Client: The target is Immunity protein 50, from Enterobacterales.

Target sequence: MDSSDKMIFWNELDGAALLNRVFSEPVKISHVELFDFSVNRNGPSVIVSFDLIDQLPDKAPPKWGEFNRCRCGINCGGVDELEINGISTRLNALVIISSIDGTNYVRFLSEKFKLSLKCKHIQFMGPSVYLDG

Starting binder: SRFQIPEFSSKEEAKAFLRILRAQAGYPPGEFSDETLDKGVSRDTIRRLIRKVFPEDELTPAQLERQVDNVIKALKQ

Computed backbone of the complex, before any changes:
């Protein structure tokens, strides 16, 4: 038994029911292809959507058809301290999330891009699948 | 406290992680070149780099050491 068994963070998020249904093993998300983010000051909230790298549902319903991409996201609520630096289309980013004393610290990082925020709540969004190229 | 810790499936992923953190920390690009990483990077150097990007109120000492462990394990592959 190693410490990676404690890394079921994504599967325990609010909104992760579908994620848990379509993957047979707990999901480890460390690197993603960032797709989009949006800021809603009336939450305040931030939604980040991204594709998984080298991970696809292995228990997908047959009606999902053929796919080679898996899109997920997080809806970060009660946002405080938001920083966005750098802009790039289609970039791979590290995802690092920590929860300490009721505060979530969320970072999406690449060499030239930073999205960094604090929030009270994180809700998982997706997964959905599609066929690229 | 809970956190999602990066895990690496290859030495190349761990190197990319360090280069990203080096850039975020503002260190010169040569310190984490492929040549430097191939010769070996000390545990203390990795710890200082991660701590520069993630202060203690975002990453506890225990979480830091686990992240350092994951990097070192991947670099030895």
């Amino acid at each position: 038994m190693d410490s990676s068994d404690k890394m079921i963070f994504w599967n325990e998020l609010d909104g992760a029911a579908l994620l848990n249904r379509v993957f047979s093993e707990p999901v480890k998300i460390s690197h993603v292809e960032l797709f989009d983010f949006s800021v809603n000051r009336n939450g305040p909230s931030v939604i980040v959507s991204f594709d998984l790298i080298d991970q696809l549902p292995d228990k997908a319903p047959p009606k999902w058809g053929e796919f080679n991409r898996c899109r997920c996201g997080i809806n970060c609520g009660g946002v405080d301290e938001l920083e966005i630096n750098g802009i790039s289309t289609r970039l791979n980013a590290l995802v690092i999330i920590s929860s300490i004393d009721g505060t979530n610290y969320v970072r999406f990082l690449s060499e030239k891009f930073k999205l960094s925020l604090k929030c009270k709540h994180i809700q998982f969004m997706g997964p959905s699948v599609y066929l690229d190229g | 406290s809970r956190f999602q810790i990066p895990e690496f499936s290859s030495k190349e992923e761990a190197k990319a992680f360090l280069r990203i953190l080096r850039a975020q920390a503002g260190y010169p690009p040569g310190e984490f070149s492929d040549e430097t990483l191939d010769k070996g990077v000390s545990r203390d150097t990795i710890r200082r780099l991660i701590r520069k990007v993630f202060p203690e109120d975002e990453l506890t000492p225990a979480q830091l050491e686990r992240q350092v462990d994951n990097v070192i394990k991947a670099l030895k592959q």

Consultant: The structures and binding effects discussed here are all computed, not measured.

Client: What happens with S1P and F3G together in the binder?

Consultant: S1 rests against target I100, and F3 against target S98. The pair is predicted to be strongly deleterious. No reliable bound arrangement emerges. Losing the ring or constraining the terminus could be responsible, but the two aren't separated.

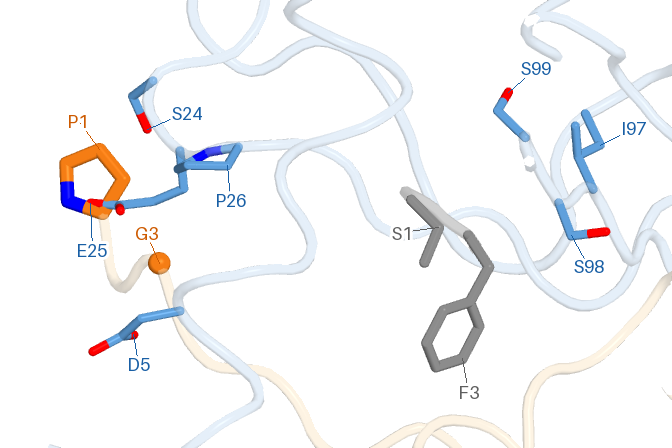
S1P and F3G overlaid on the earlier pose near target I97, S98 and S99, with old side chains gray, new ones orange and target residues blue. Here and below, any dashes link polar atoms that lie close in one sampled model; the text follows the consensus of the predictions, so the two can differ.

Client: And Q24N, in the first helix?

Consultant: Q24 lies against target L109 and K114 and hydrogen-bonds to the backbone of S110 and F113. Shortening it is predicted to be neutral. Asparagine keeps only the S110 bond, so the full set of contacts seems dispensable.

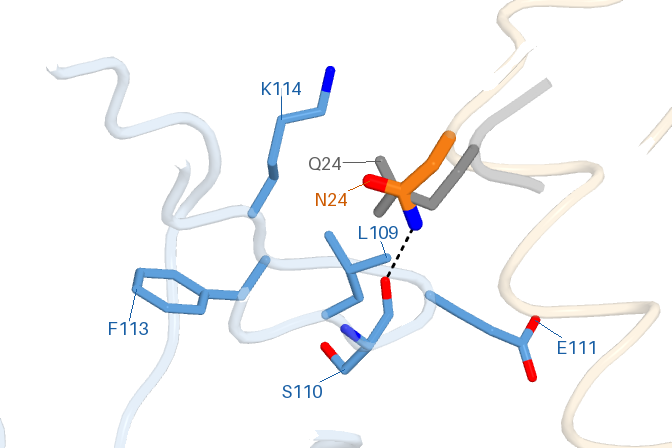
Q24N beside target L109, S110, F113 and K114.

Client: What about I20R, one turn away?

Consultant: I20 packs against target L94, L109 and S110. The modelled interaction gets much weaker, with no dependable placement of the binder. A long, charged side chain probably suits those leucines poorly.

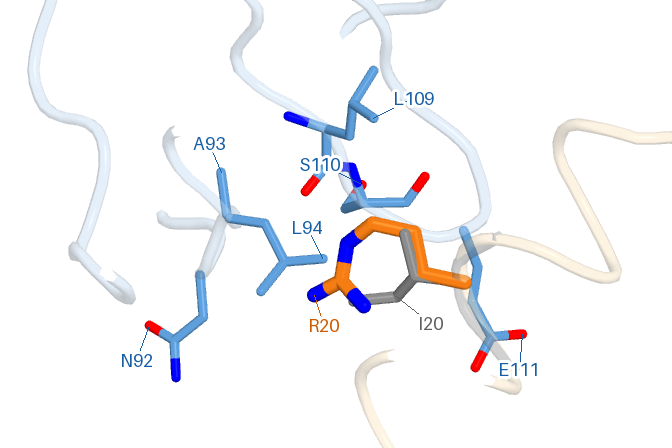
I20R superimposed on the earlier pose, near target L94, L109 and S110.

Client: How does Q24L fare?

Consultant: It replaces the amide that bonds to target S110 and F113, and is predicted to be severely deleterious. The binder's position becomes uncertain. Since asparagine is tolerated, the likely problem is leaving the target backbone without a polar partner.

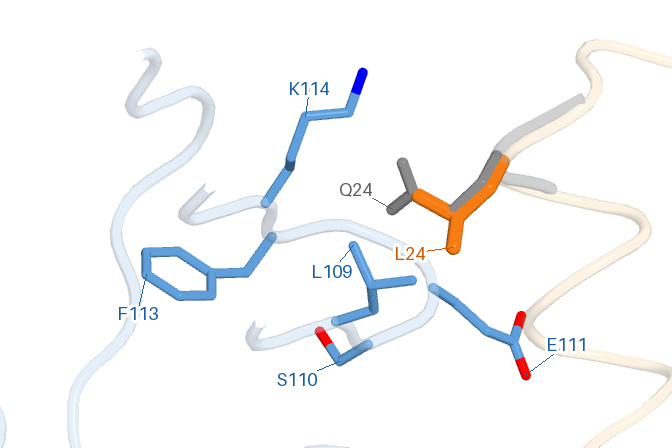
Q24L overlaid on the earlier pose beside target S110 and F113.

Client: Suppose a candidate combines S1N and Q4N.

Consultant: In the N-terminal loop, S1 touches target I100. Q4 contacts target M7, F9 and W10, hydrogen-bonds to S30 and the I29 backbone, and pairs backbones with I97. The combination is predicted to be beneficial and becomes the working design. N1 adds a bond to the target's D101 backbone, while N4 gives up M7 and S30 but bonds to the V95 backbone. Either new bond could help, so neither mutation gets sole credit.

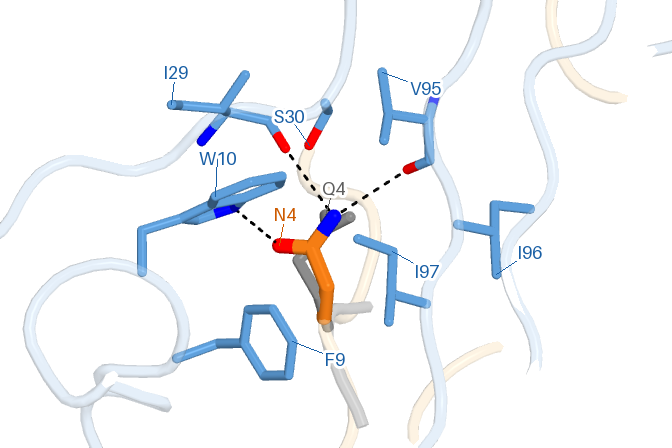
Q4N among target F9, W10, I29, V95 and I97.

Client: What does D57R do on that background?

Consultant: D57, in the loop after the third helix, only grazes target I100 and Y105. With arginine the modelled interaction gets stronger, and the mutation is kept. R57 lies against Y105 and forms a salt bridge with target E81, which plausibly outweighs the positive charge of nearby target K118.

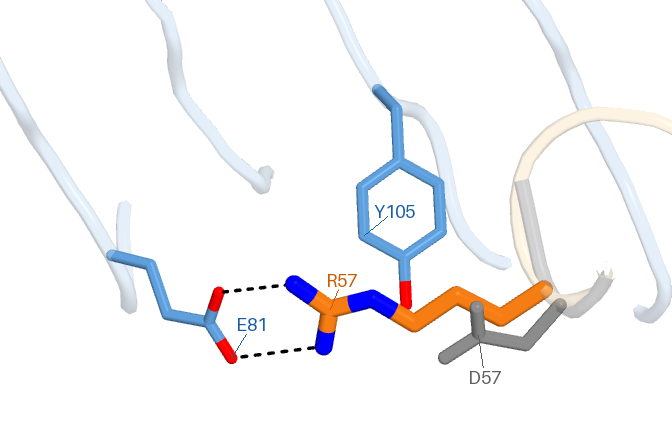
D57R with target E81 and Y105.

Client: And V53A, in the third helix?

Consultant: V53 hydrogen-bonds through its backbone to target R107. Alanine is predicted to be highly deleterious. That bond survives, so the contacts don't explain the result; valine may support the binder's own fold.

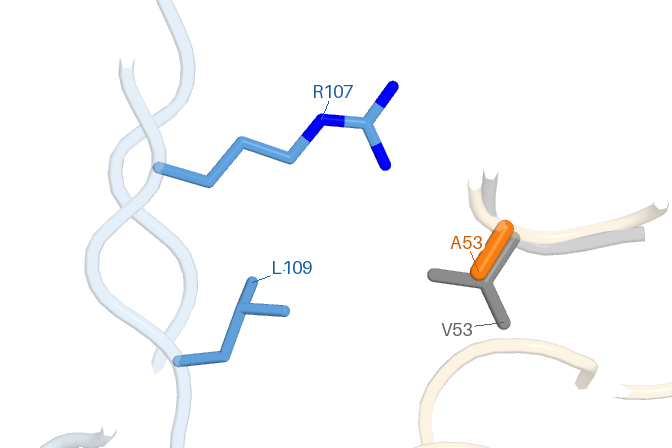
V53A near target R107 and L109.

Client: How about F3L?

Consultant: In the working design, F3 packs against target I96 and S98 and pairs backbones with K6. The modelled interaction is essentially unchanged. Leucine loses I96 but retains the rest, suggesting that a ring is optional. Phenylalanine stays.

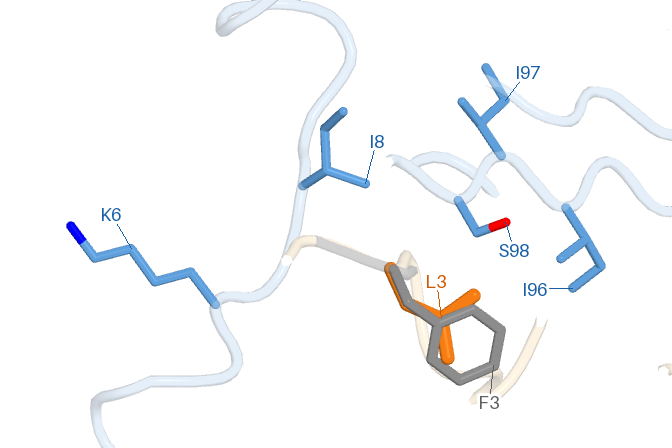
F3L near target K6, I96 and S98.

Client: What comes of E58H?

Consultant: The loop residue E58 forms a salt bridge with target R107, touches Y105 and bonds through its backbone to S98. Histidine makes the modelled interaction far weaker. The salt bridge becomes a hydrogen bond, and binder R57 leaves Y105. Negative charge opposite R107 probably matters.

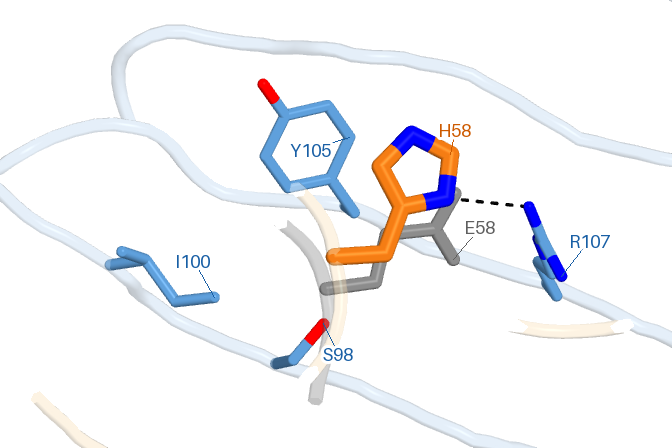
E58H with target S98, Y105 and R107.

Client: And F54M with R57Y?

Consultant: F54 rests on target I96 and R107, while R57 meets E81 and Y105. Together the mutations are predicted to be strongly deleterious. M54 keeps only I96, Y57 keeps only Y105, and binder P6 loses I96. The missing E81 salt bridge is a plausible cause, though it isn't isolated.

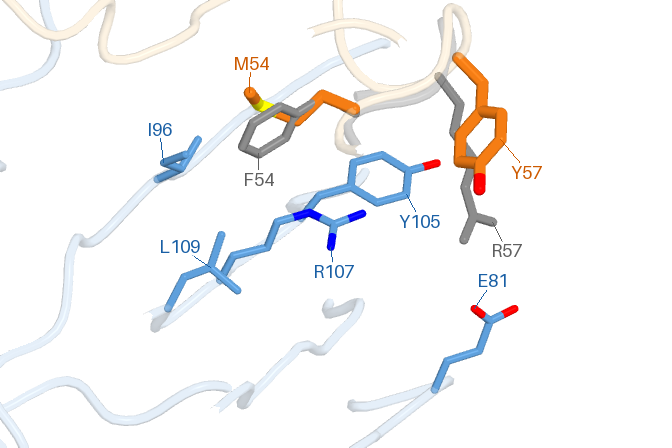
F54M and R57Y near target E81, I96, Y105 and R107.

Client: What about P6Q, in the N-terminal loop?

Consultant: P6 sits against target I96. Glutamine is predicted to be beneficial and joins the working design. It keeps I96, reaches target L94 and hydrogen-bonds to S30. Its length probably lets it cover the hydrophobic surface while presenting an amide to the serine.

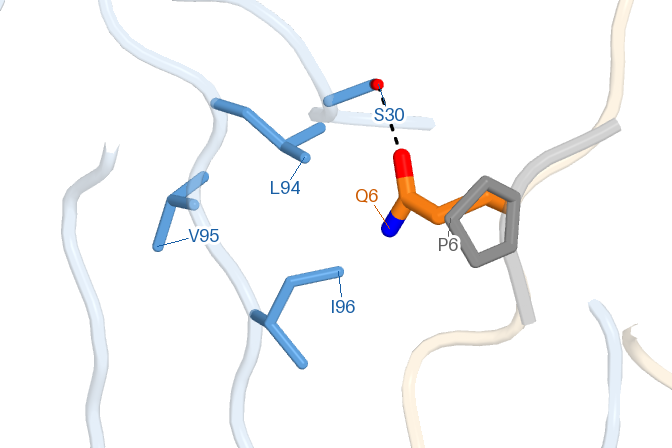
P6Q with target S30, L94 and I96.

Client: How does Q24K compare?

Consultant: Q24 still touches target L109 and K114 and bonds to the S110 and F113 backbone. The mutation is predicted to be neutral and isn't adopted. Lysine preserves those contacts and adds packing and a backbone bond at target E111, so its amine apparently substitutes for the amide without further benefit.

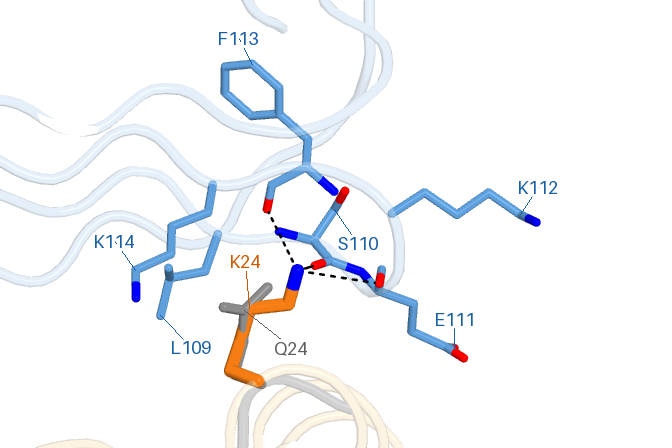
Q24K beside target S110, E111, F113 and K114.

Client: And Q24I paired with E58D?

Consultant: These alter the glutamine bonded to target S110 and F113 and the glutamate meeting S98, Y105 and R107. The modelled interaction gets weaker. I24 touches only L109, D58 retains only the R107 salt bridge, and binder R57 loses E81. Lost polarity at 24 and shorter reach at 58 could both contribute.

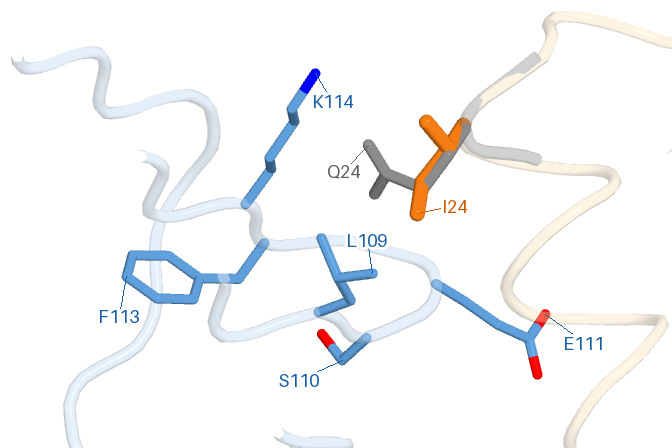
Q24I near target L109, S110 and F113.

Client: What follows from N4P?

Consultant: N4 now packs against target F9 and I96 and hydrogen-bonds to the backbone of V95 and I97. Proline is predicted to be very deleterious. It touches target I96, I97 and S98 but makes none of those bonds. With neither a backbone NH nor a side-chain amide, it presumably cannot pair with this strand.

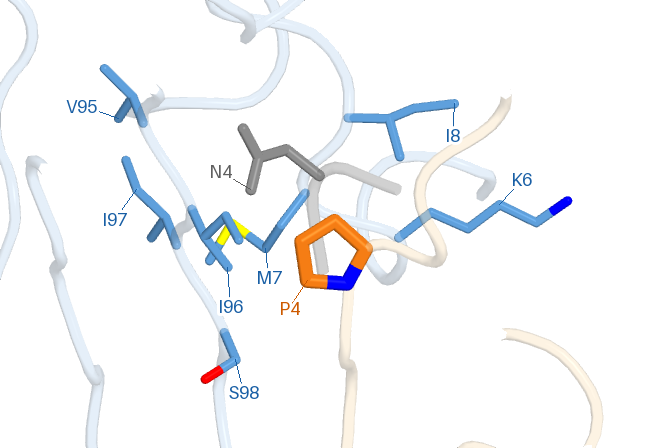
N4P alongside target V95, I96, I97 and S98.

Client: And F54I alone?

Consultant: This replaces the ring lying against target I96 and R107. The modelled interaction stays about the same, so F54 remains. Isoleucine holds I96 but loses R107, suggesting that hydrophobic contact with I96 can suffice.

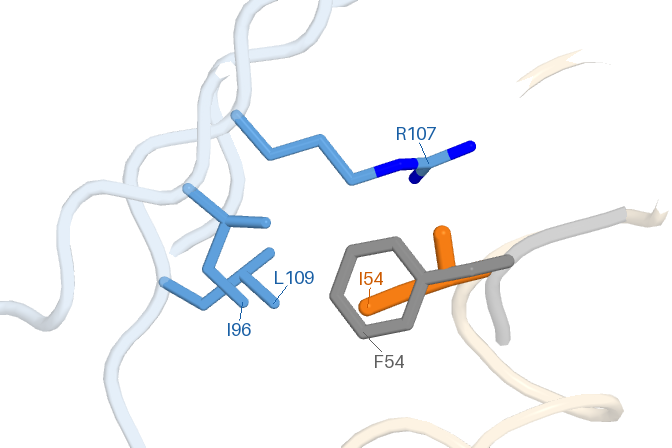
F54I near target I96, R107 and L109.

Client: What about Q24E with L59M?

Consultant: Q24 bonds to the target backbone at S110 and F113, while L59 merely brushes target I100. This candidate is predicted to be neutral and is set aside. M59 remains peripheral. E24 exchanges the backbone bonds for salt bridges with target R107 and K114, which may compensate.

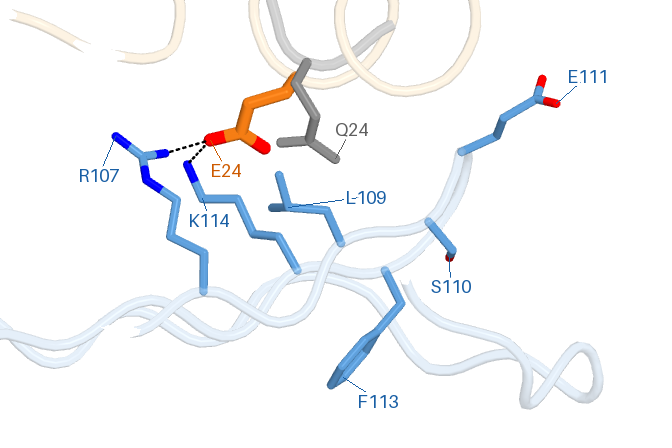
Q24E with target R107, S110, F113 and K114.

Client: How does I20V do?

Consultant: I20 currently contacts target L109 and S110. Valine leaves the modelled interaction roughly level and isn't carried forward. It keeps both contacts and touches target L94, so a smaller hydrophobic residue seems adequate.

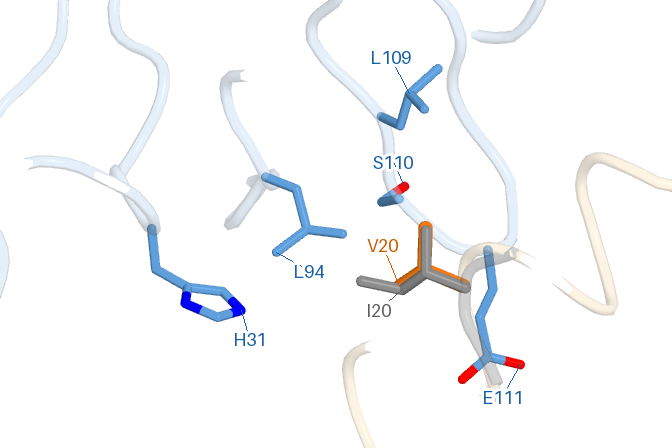
I20V beside target L94, L109 and S110.

Client: And E7I together with E56Y?

Consultant: E7 touches target M7 and forms a salt bridge with K28; E56 hardly reaches target I100. The pair is predicted to be neutral, leaving the working design unchanged. I7 retains M7 without the salt bridge, and Y56 stays marginal, so that charge pair appears unnecessary here.

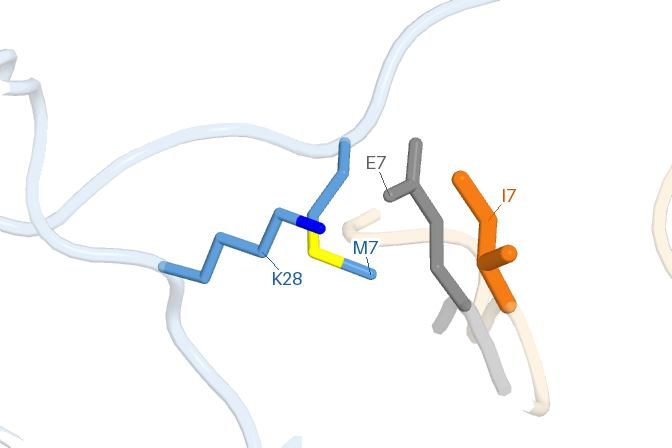
E7I near target M7 and K28.

Client: Which design comes out best overall?

Consultant: The one carrying S1N, Q4N, P6Q and D57R. Its modelled interaction is much stronger than the starting binder's, and its interface is confidently predicted.

Final sequence: NRFNIQEFSSKEEAKAFLRILRAQAGYPPGEFSDETLDKGVSRDTIRRLIRKVFPERELTPAQLERQVDNVIKALKQ

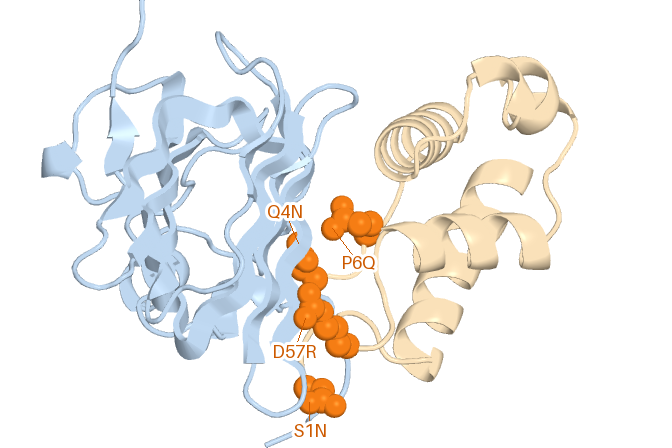
The whole final complex, with the target pale blue, the binder pale orange and side chains that differ from the start as orange spheres.

Client: So what does this target want from a binder?

Consultant: The predictions favor an N-terminal loop that hydrogen-bonds along the target's V95 to S99 stretch. Asparagines at binder positions 1 and 4 help as a pair, position 3 accepts phenylalanine or leucine, and glutamine at 6 links target S30 with L94 and I96.

They also favor hydrophobic side chains at binder positions 20 and 54, facing target L109 and I96 respectively, and valine at 53. Position 24 prefers a polar or charged group for the target's S110 to K114 segment. Arginine at 57 and glutamate at 58 supply opposite charges for target E81 and R107.

The predictions argue against proline at 4, arginine at 20, leucine at 24, alanine at 53 and histidine at 58. The pairs S1P with F3G, F54M with R57Y, and Q24I with E58D are also best avoided, although their individual effects remain unresolved.